Nanobody design against a JAB domain-containing protein

The target, a JAB domain-containing protein: MFFKNKKFERKVLLDKSVLDSIVTFCKMKHPNEGILILKGKSKNGQIKIDGLAIPPFNFTGPTFAGFPHSFLPFDNSYIGVVHSHPSGSAEPSVTDLNNFFGLVSLIIQSPYDDDSIFAWDSSGNTIPLSINDENETEKN

The starting nanobody, numbered sequentially along the chain: QVQLQESGGGLVQPGGSLRLSCAASGDVSSILIMGWYRQSPGKQRELVATIIKGMDPIHVYSVKGRFTISRENAKNAWYLQMNSLKPEDTGVYYCHAYDPGDRHSWGQGTQVTVSS

Predicted starting complex, target first:
């Protein structure tokens, strides 16, 4: 069977409830690095993130590189990783890119708010990130 | 301030089950994250499962499908149901709470031993 790749505008849609959980978790871990697995799906270049998982325990350093990907069970919903930079910018390091997992990396920097989180591809290019706020629970 | 007390530890055979309970008292309405950690001999304390207020429970992958964290709001309590226990699960289990004042509260720990 012969296939051709189509180019789509890549973008990341992050549920507000997931963002709030990332922020709270990273504040709890501060000044240590917080790291979570992103759950979601990808279709036509759109990456929707609607869940989280905890990676296997091996937080041994200030970087994501201490997380052994071989401990992850196969699960198609594991679409990327988010980690924090407790000091410094939300830009990926060379080490972050060399240990890239999934389709997207989210990086959040202190002080951990809606304006401090960014999405990156495996080449270190930004991906547009939008917050899906329609499911916010503040009304309740 | 929040005070936490664990119960439910003990000796169990491989493949068996235990249910740990954490009772919280004090200013419990301020808790944003509640969870369970464990510490095996010679190792660092590790997160096992957590609930962030407003989200579904999150479990570490080594216990996913075997352990379930849950909470009972009426009793200000949360639980860790542990099924299919393995010798590797042996350790001291601590309940944990985090509140908006950047405060961490810990229980004193309950021993879980899985051995034939």
């Amino acid at each position: 069977m012969f296939f051709k790749n189509k180019k789509f505008e890549r973008k990341v849609l992050l549920d507000k409830s997931v963002l709030d959980s990332i922020v709270t978790f990273c504040k709890m871990k501060h000044p240590n690095e917080g790291i979570l697995i992103l759950k979601g799906k990808s279709k036509n270049g759109q990456i929707k993130i609607d869940g989280l998982a905890i990676p296997p325990f091996n937080f041994t350093g200030p970087t994501f590189a201490g997380f052994p990907h071989s401990f992850l069970p196969f699960d198609n919903s594991y679409i990327g990783v988010v980690h924090s930079h407790p000091s410094g910018s939300a830009e990926p390091s060379v080490t972050d890119l060399n240990n890239f997992f999934g389709l997207v990396s989210l990086i959040i920097q202190s002080p951990y708010d809606d304006d401090s989180i960014f999405a990156w591809d495996s080449s270190g290019n930004t991906i547009p990130l939008s917050i899906n706020d329609e499911n916010e629970t503040e009304k309740n | 301030q929040v005070q936490l007390q664990e119960s439910g530890g003990g000796l169990v055979q491989p493949g068996g089950s235990l249910r740990l309970s954490c009772a919280a008292s004090g200013d419990v309405s301020s808790i944003l994250i509640m969870g369970w950690y464990r510490q095996s001999p010679g190792k660092q304390r590790e997160l096992v499962a957590t609930i962030i207020k407003g989200m579904d429970p999150i479990h570490v992958y080594s216990v996913k499908g075997r352990f379930t964290i849950s909470r009972e709001n009426a009793k200000n309590a949360w639980y860790l149901q542990m099924n299919s226990l393995k010798p590797e699960d042996t350790g001291v289990y601590y309940c944990h709470a985090y509140d908006p004042g950047d405060r961490h509260s810990w229980g004193q720990g309950t021993q879980v031993t899985v051995s034939s």

All structures and binding outcomes here are computer predictions, and none was measured.

1. The first trial combined I33F in CDR1 with H104F in CDR3. Binder I33 lay against T24 and M28 of a target helix, and binder H104 also touched M28. With the starting design as the reference, the predicted outcome was a large loss. The variant had no reliable bound position, so its contacts could not be read. Phenylalanine suits methionine in principle, but a ring may have been too bulky at 33, or histidine's polar nitrogens may have mattered at 104.

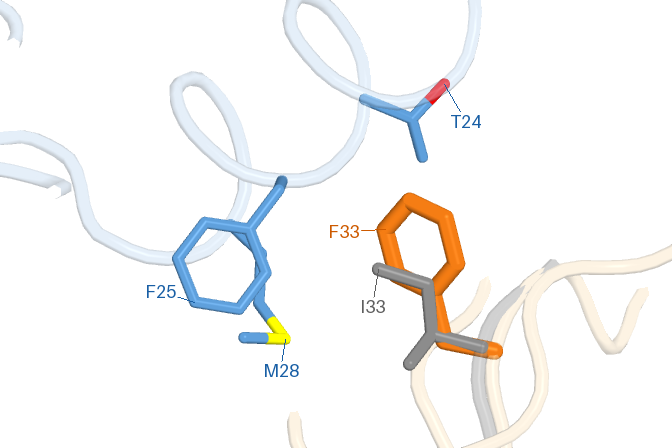
I33F overlaid on the reference pose near target T24, F25 and M28, with the old side chain gray, the new one orange and target residues blue. Here and below, any dashes link polar atoms that lie close in one sampled model; the text goes by what most predictions agree on, which may be fewer bonds.

2. M55L changed a CDR2 methionine that touched target S21 and L52, while P100Y changed a CDR3 proline with no steady target contact. One would expect this variant to bind far more weakly than the reference. No dependable complex emerged. Leucine is hydrophobic like methionine but branches and has less reach, and removing proline can loosen a loop. Either could have been responsible.

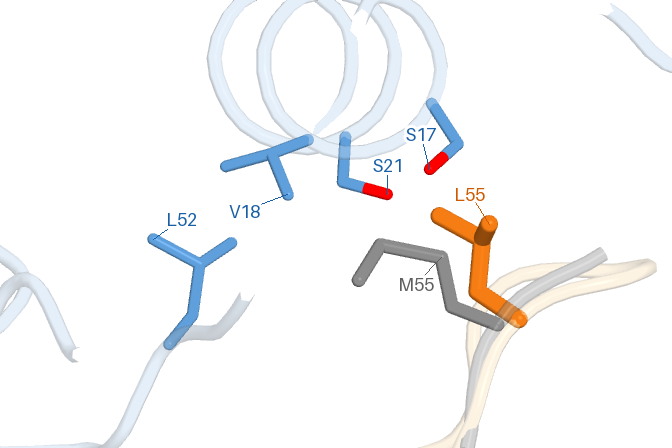
M55L overlaid on the reference pose, with target S17, V18, S21 and L52.

3. I52V and I58L were both in CDR2. Binder I52 rested on target S21 and T24, and binder I58 on the target strand at L52, A53 and I54. The variant was predicted to be a much weaker binder than the reference, with no clear placement on the target. Valine removes one carbon and leucine only moves a branch, which suggests that at least one site depended on shape as well as hydrophobicity.

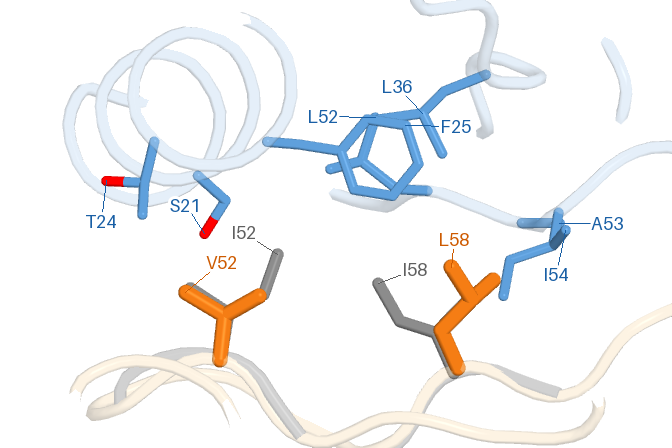
I52V and I58L overlaid on the reference pose, with target S21, T24, F25, L52, A53 and I54.

4. I58R put a positive charge where binder I58 met target L52, A53 and I54, and Y98V removed a CDR3 ring that touched target M28. With these mutations, the modelled complex was far less stable than the reference, and its geometry was uncertain. Burying arginine against a nonpolar strand would cost it its surrounding water, and valine might not have reached the methionine.

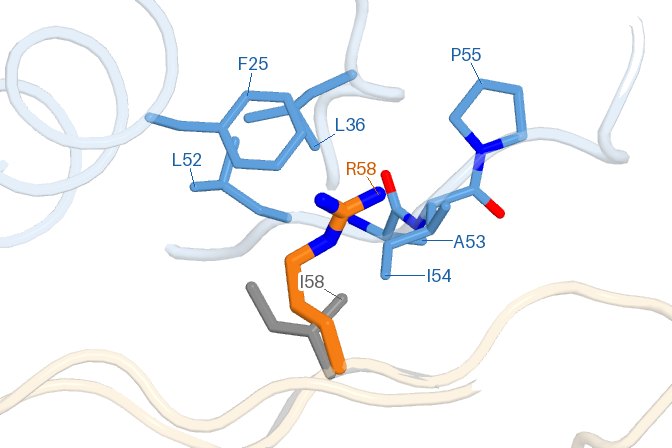
I58R overlaid on the reference pose, with target F25, L36, L52, A53 and I54.

5. L32Q and I33Q placed glutamines side by side in CDR1. Both original residues touched target T24, and I33 also reached target M28. Against the reference, the computed outcome was a heavy loss, leaving no trustworthy contacts to inspect. An amide probably made a poor partner for methionine at 33, although the two mutations were not separated.

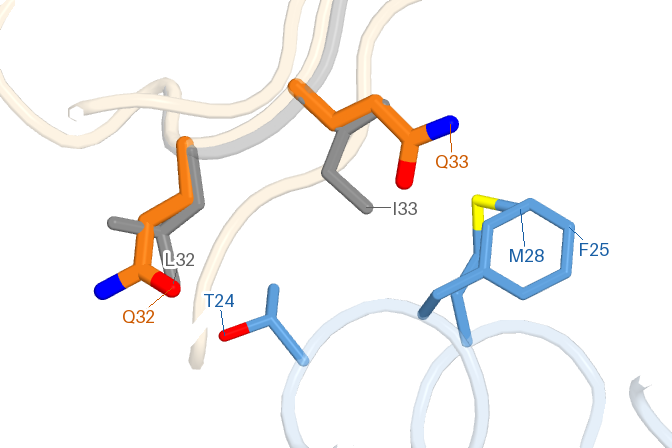
L32Q and I33Q overlaid on the reference pose, with target T24, F25 and M28.

6. M55F and D56N changed neighboring CDR2 residues. Binder M55 touched target S21 and L52, whereas binder D56 had no lasting contact. One would expect this variant to bind more tightly than the reference, and it became the new reference. F55 kept both contacts and added target S17, V18 and G51, while N56 still had no steady partner. The broad ring plausibly covered more of the surface between helix and strand, but removing the negative charge at 56 may also have helped.

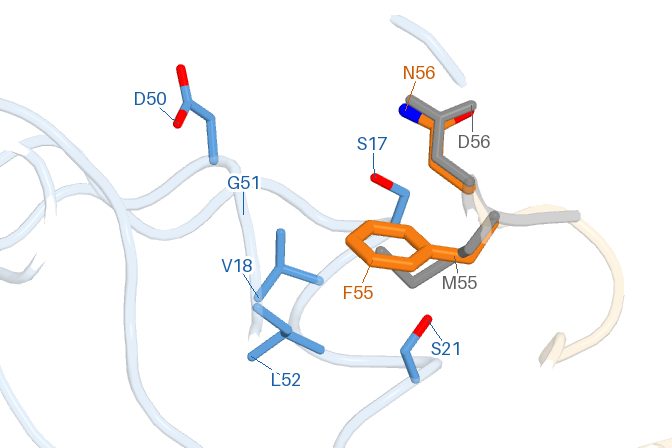
M55F and D56N, with target S17, V18, S21, D50, G51 and L52.

7. F55S replaced the ring lying across target S17, V18, S21, G51 and L52, and D99G changed a CDR3 residue without a regular target partner. The variant was a far weaker binder than the reference in the prediction and could not be placed with confidence. Serine is small and polar, so it probably left that patch uncovered. Glycine may also have made CDR3 more flexible.

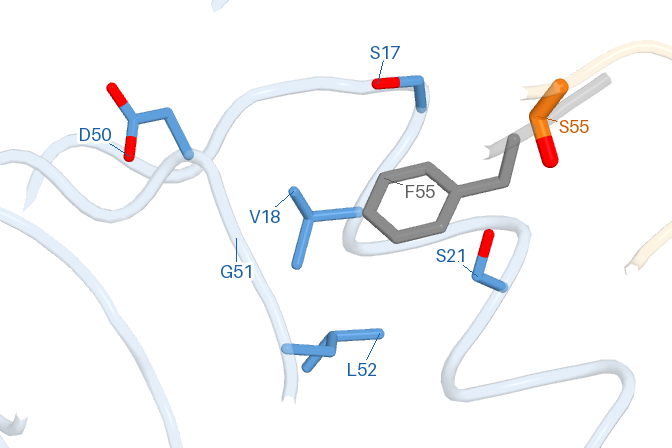
F55S overlaid on the reference pose, with target S17, V18, S21, G51 and L52.

8. T50V and I52H came next, both in CDR2. Binder T50 only grazed target I54, while binder I52 now sat against target S21, T24 and F25. The resulting complex was predicted to be much less stable than the reference, with no well-defined arrangement. Histidine's flat, polar ring may have fitted poorly where isoleucine met the helix. Valine resembles threonine in shape, but the lost hydroxyl could also have mattered.

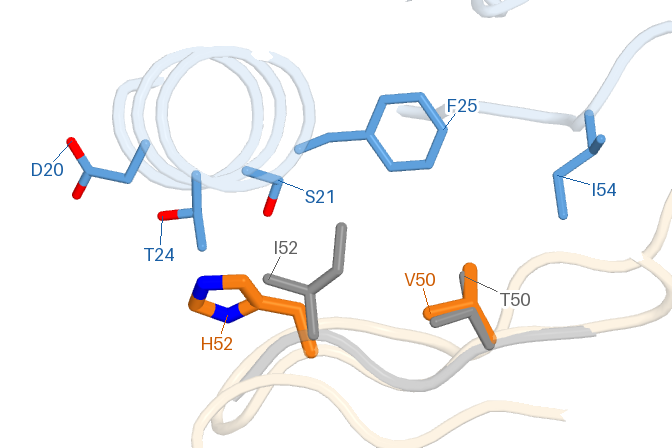
T50V and I52H overlaid on the reference pose, with target S21, T24, F25 and I54.

9. I52M changed the binder's contact with target S21, T24 and F25, and H96F changed a CDR3 histidine touching target M28. The predicted result relative to the reference was a large loss, and no convincing binding mode was found. Both new residues were hydrophobic, so nonpolar character was apparently not enough. Flexible methionine may have been a poor substitute for compact, branched isoleucine.

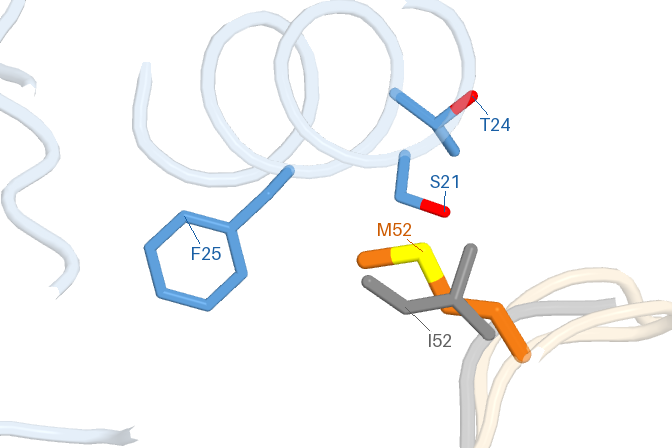
I52M overlaid on the reference pose, with target S21, T24 and F25.

10. Y98L and H104K altered two CDR3 residues that lay against target M28. Binder H104 also formed a hydrogen bond to that methionine's backbone. One would expect much weaker binding than with the reference, and the variant's position was unresolved. Both mutations removed flat rings, which often pair well with methionine sulfur. Lysine may also have added unwelcome charge near target K27.

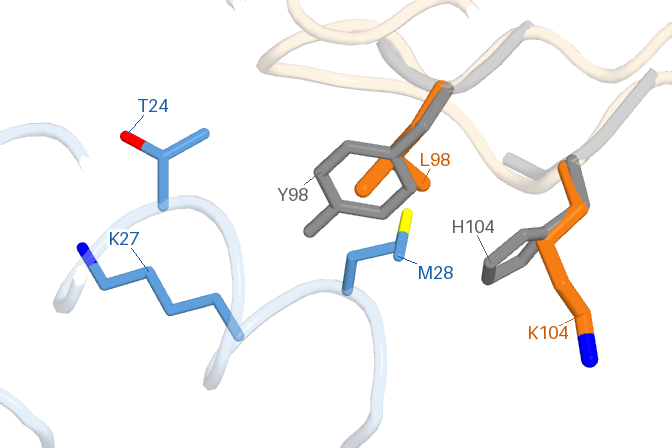
Y98L and H104K overlaid on the reference pose, with target T24, K27 and M28.

11. I33E introduced an acid where binder I33 touched target T24 and M28. It came with I58L, at a binder position then contacting target L52 and I54. The variant was computed to be a far weaker binder than the reference and lacked a credible bound structure. Glutamate probably suited those uncharged neighbors poorly, but I58L, also present in trial 3, could have contributed.

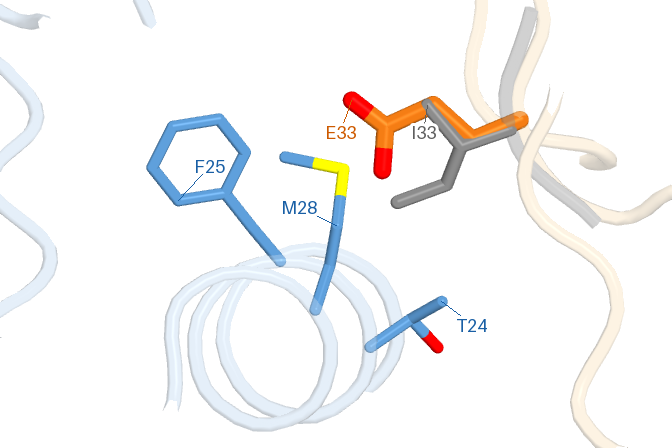
I33E overlaid on the reference pose, with target T24, F25 and M28.

12. F55V shortened the binder side chain covering target S17, V18, S21, G51 and L52, and H96F changed the histidine beside target M28. Given both mutations, the modelled complex was far less stable than the reference, with no firm orientation. Valine, like leucine and serine at 55, may have lacked the necessary reach. H96F was shared with trial 9, however, and could explain both outcomes.

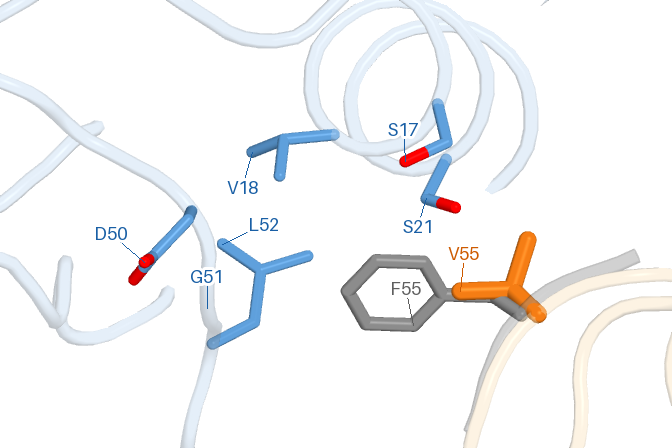
F55V overlaid on the reference pose, with target S17, V18, S21, G51 and L52.

13. I33D and Y98G changed two binder residues touching target M28, with I33 also touching target T24. Compared with the reference, the prediction was a steep loss, without an interpretable interface. Aspartate is short and charged and glycine has no side chain, so the methionine probably lost nonpolar cover from both CDR1 and CDR3.

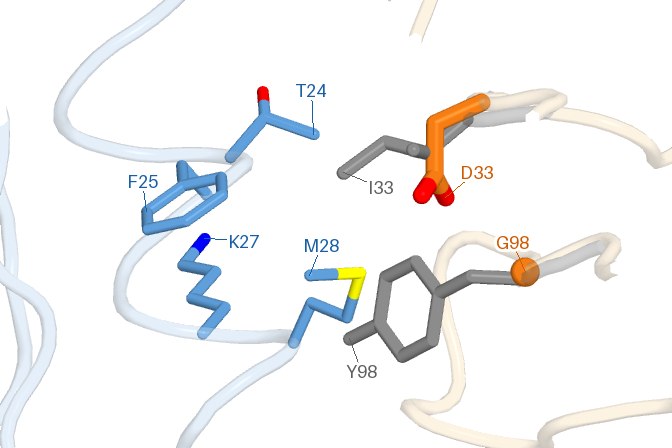
I33D and Y98G overlaid on the reference pose, with target T24, F25, K27 and M28.

14. I52M, at the contact with target S21, T24 and F25, was paired with Y98W, which enlarged the binder ring against target M28. One would expect this variant to bind far less tightly than the reference. Its placement was unreliable. Tryptophan may have crowded the site, but I52M also appeared in trial 9, so this did not show that a larger ring was itself harmful.

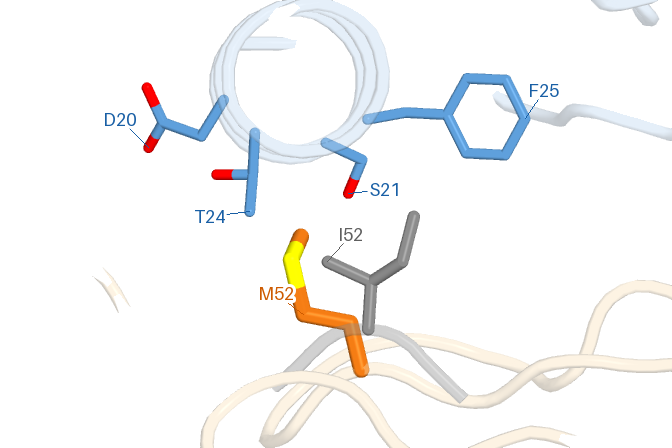
I52M overlaid on the reference pose, with target D20, S21, T24 and F25.

15. L32K put a lysine at the CDR1 position touching target T24, and K53L removed a CDR2 lysine with no steady target contact. The variant was predicted to be a much stronger binder than the reference and replaced it. K32 only brushed target T24, and L53 had no consistent partner, but the nanobody shifted on the target. Binder I58 gained target S17 and S21, binder V60 gained target L52, and binder F55 lost target S17, V18 and S21. The mutated residues' own contacts did not explain the gain. It may have come from the repositioning, and neither mutation could be credited alone.

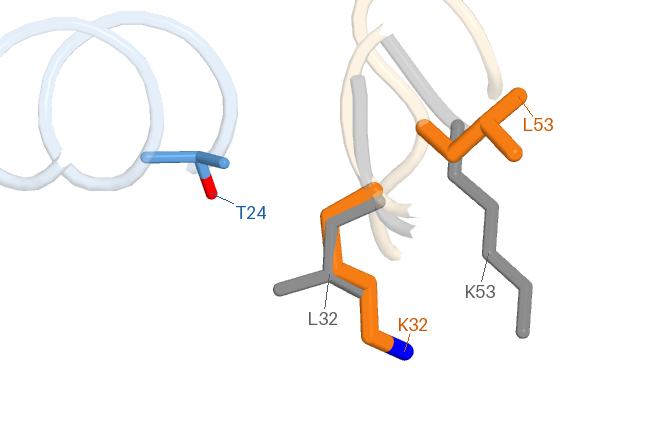
L32K and K53L, with target T24.

16. I58L changed the isoleucine that now rested on target S17 and S21, and Y98D put an acid in place of the ring against target M28. With this pair, the predicted complex was much less stable than the reference, and its contacts were uncertain. Aspartate probably offered methionine little packing surface. Leucine at 58 had now accompanied large losses with three different partners, which made it suspect too.

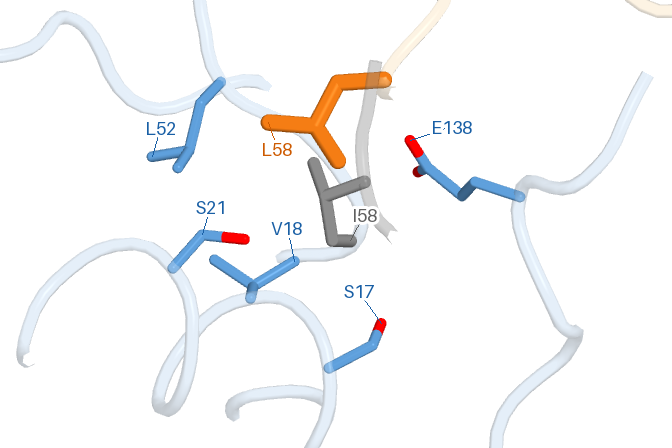
I58L, with target S17, V18, S21, L52 and E138.

17. K32H changed the lysine that lightly touched target T24, and H104L changed the histidine against target M28. The computed outcome against the reference was a large loss, with no secure binding position. Since K32 made so little contact, losing histidine at 104 seemed the likelier cause, consistent with trials 1 and 10. An indirect effect of position 32 remained possible.

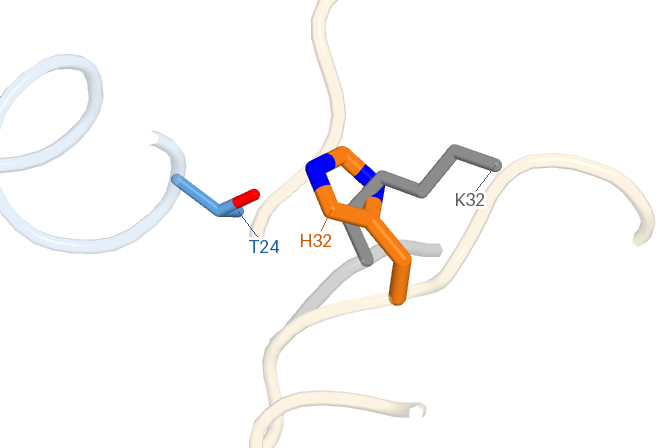
K32H overlaid on the reference pose, with target T24.

The best design was that of trial 15, carrying L32K, K53L, M55F and D56N. It had a confidently modelled interface and was predicted to bind far better than the starting nanobody.

Its sequence: QVQLQESGGGLVQPGGSLRLSCAASGDVSSIKIMGWYRQSPGKQRELVATIILGFNPIHVYSVKGRFTISRENAKNAWYLQMNSLKPEDTGVYYCHAYDPGDRHSWGQGTQVTVSS

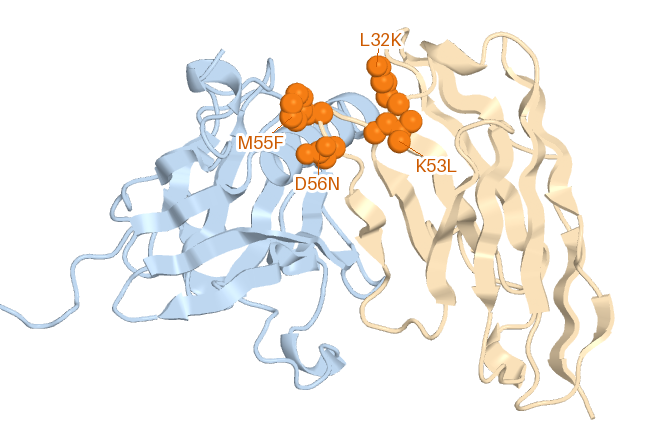
The whole final complex, with the target pale blue, the binder pale orange and side chains differing from the start as orange spheres.

The predictions favored a closely fitted, largely nonpolar surface against the target helix. Branched isoleucines covered it: binder I58 on target S17 and S21, I52 on target S21, T24 and F25, and I33 on target T24 and M28. The rings of binder Y98 and H104 also met target M28.

The framework, which was never mutated, held the rest. Binder L47 touched target F25 and I54, V60 lay along target L52, A53 and I54, and V63 reached target L72, P73 and Y78. The backbones of binder Y61 and V63 hydrogen-bonded to that of target I54. This region appeared to suit aliphatic side chains and an accessible backbone edge.

The predictions also favored keeping F55 with N56 and K32 with L53, although none was a main contact in the final complex. They argued against charged or polar replacements at binder 33, 52 and 58, against removing the rings at 98 and 104, and against assuming that similar hydrophobic residues are interchangeable. Because every trial changed two residues, these preferences for individual positions remained inferences.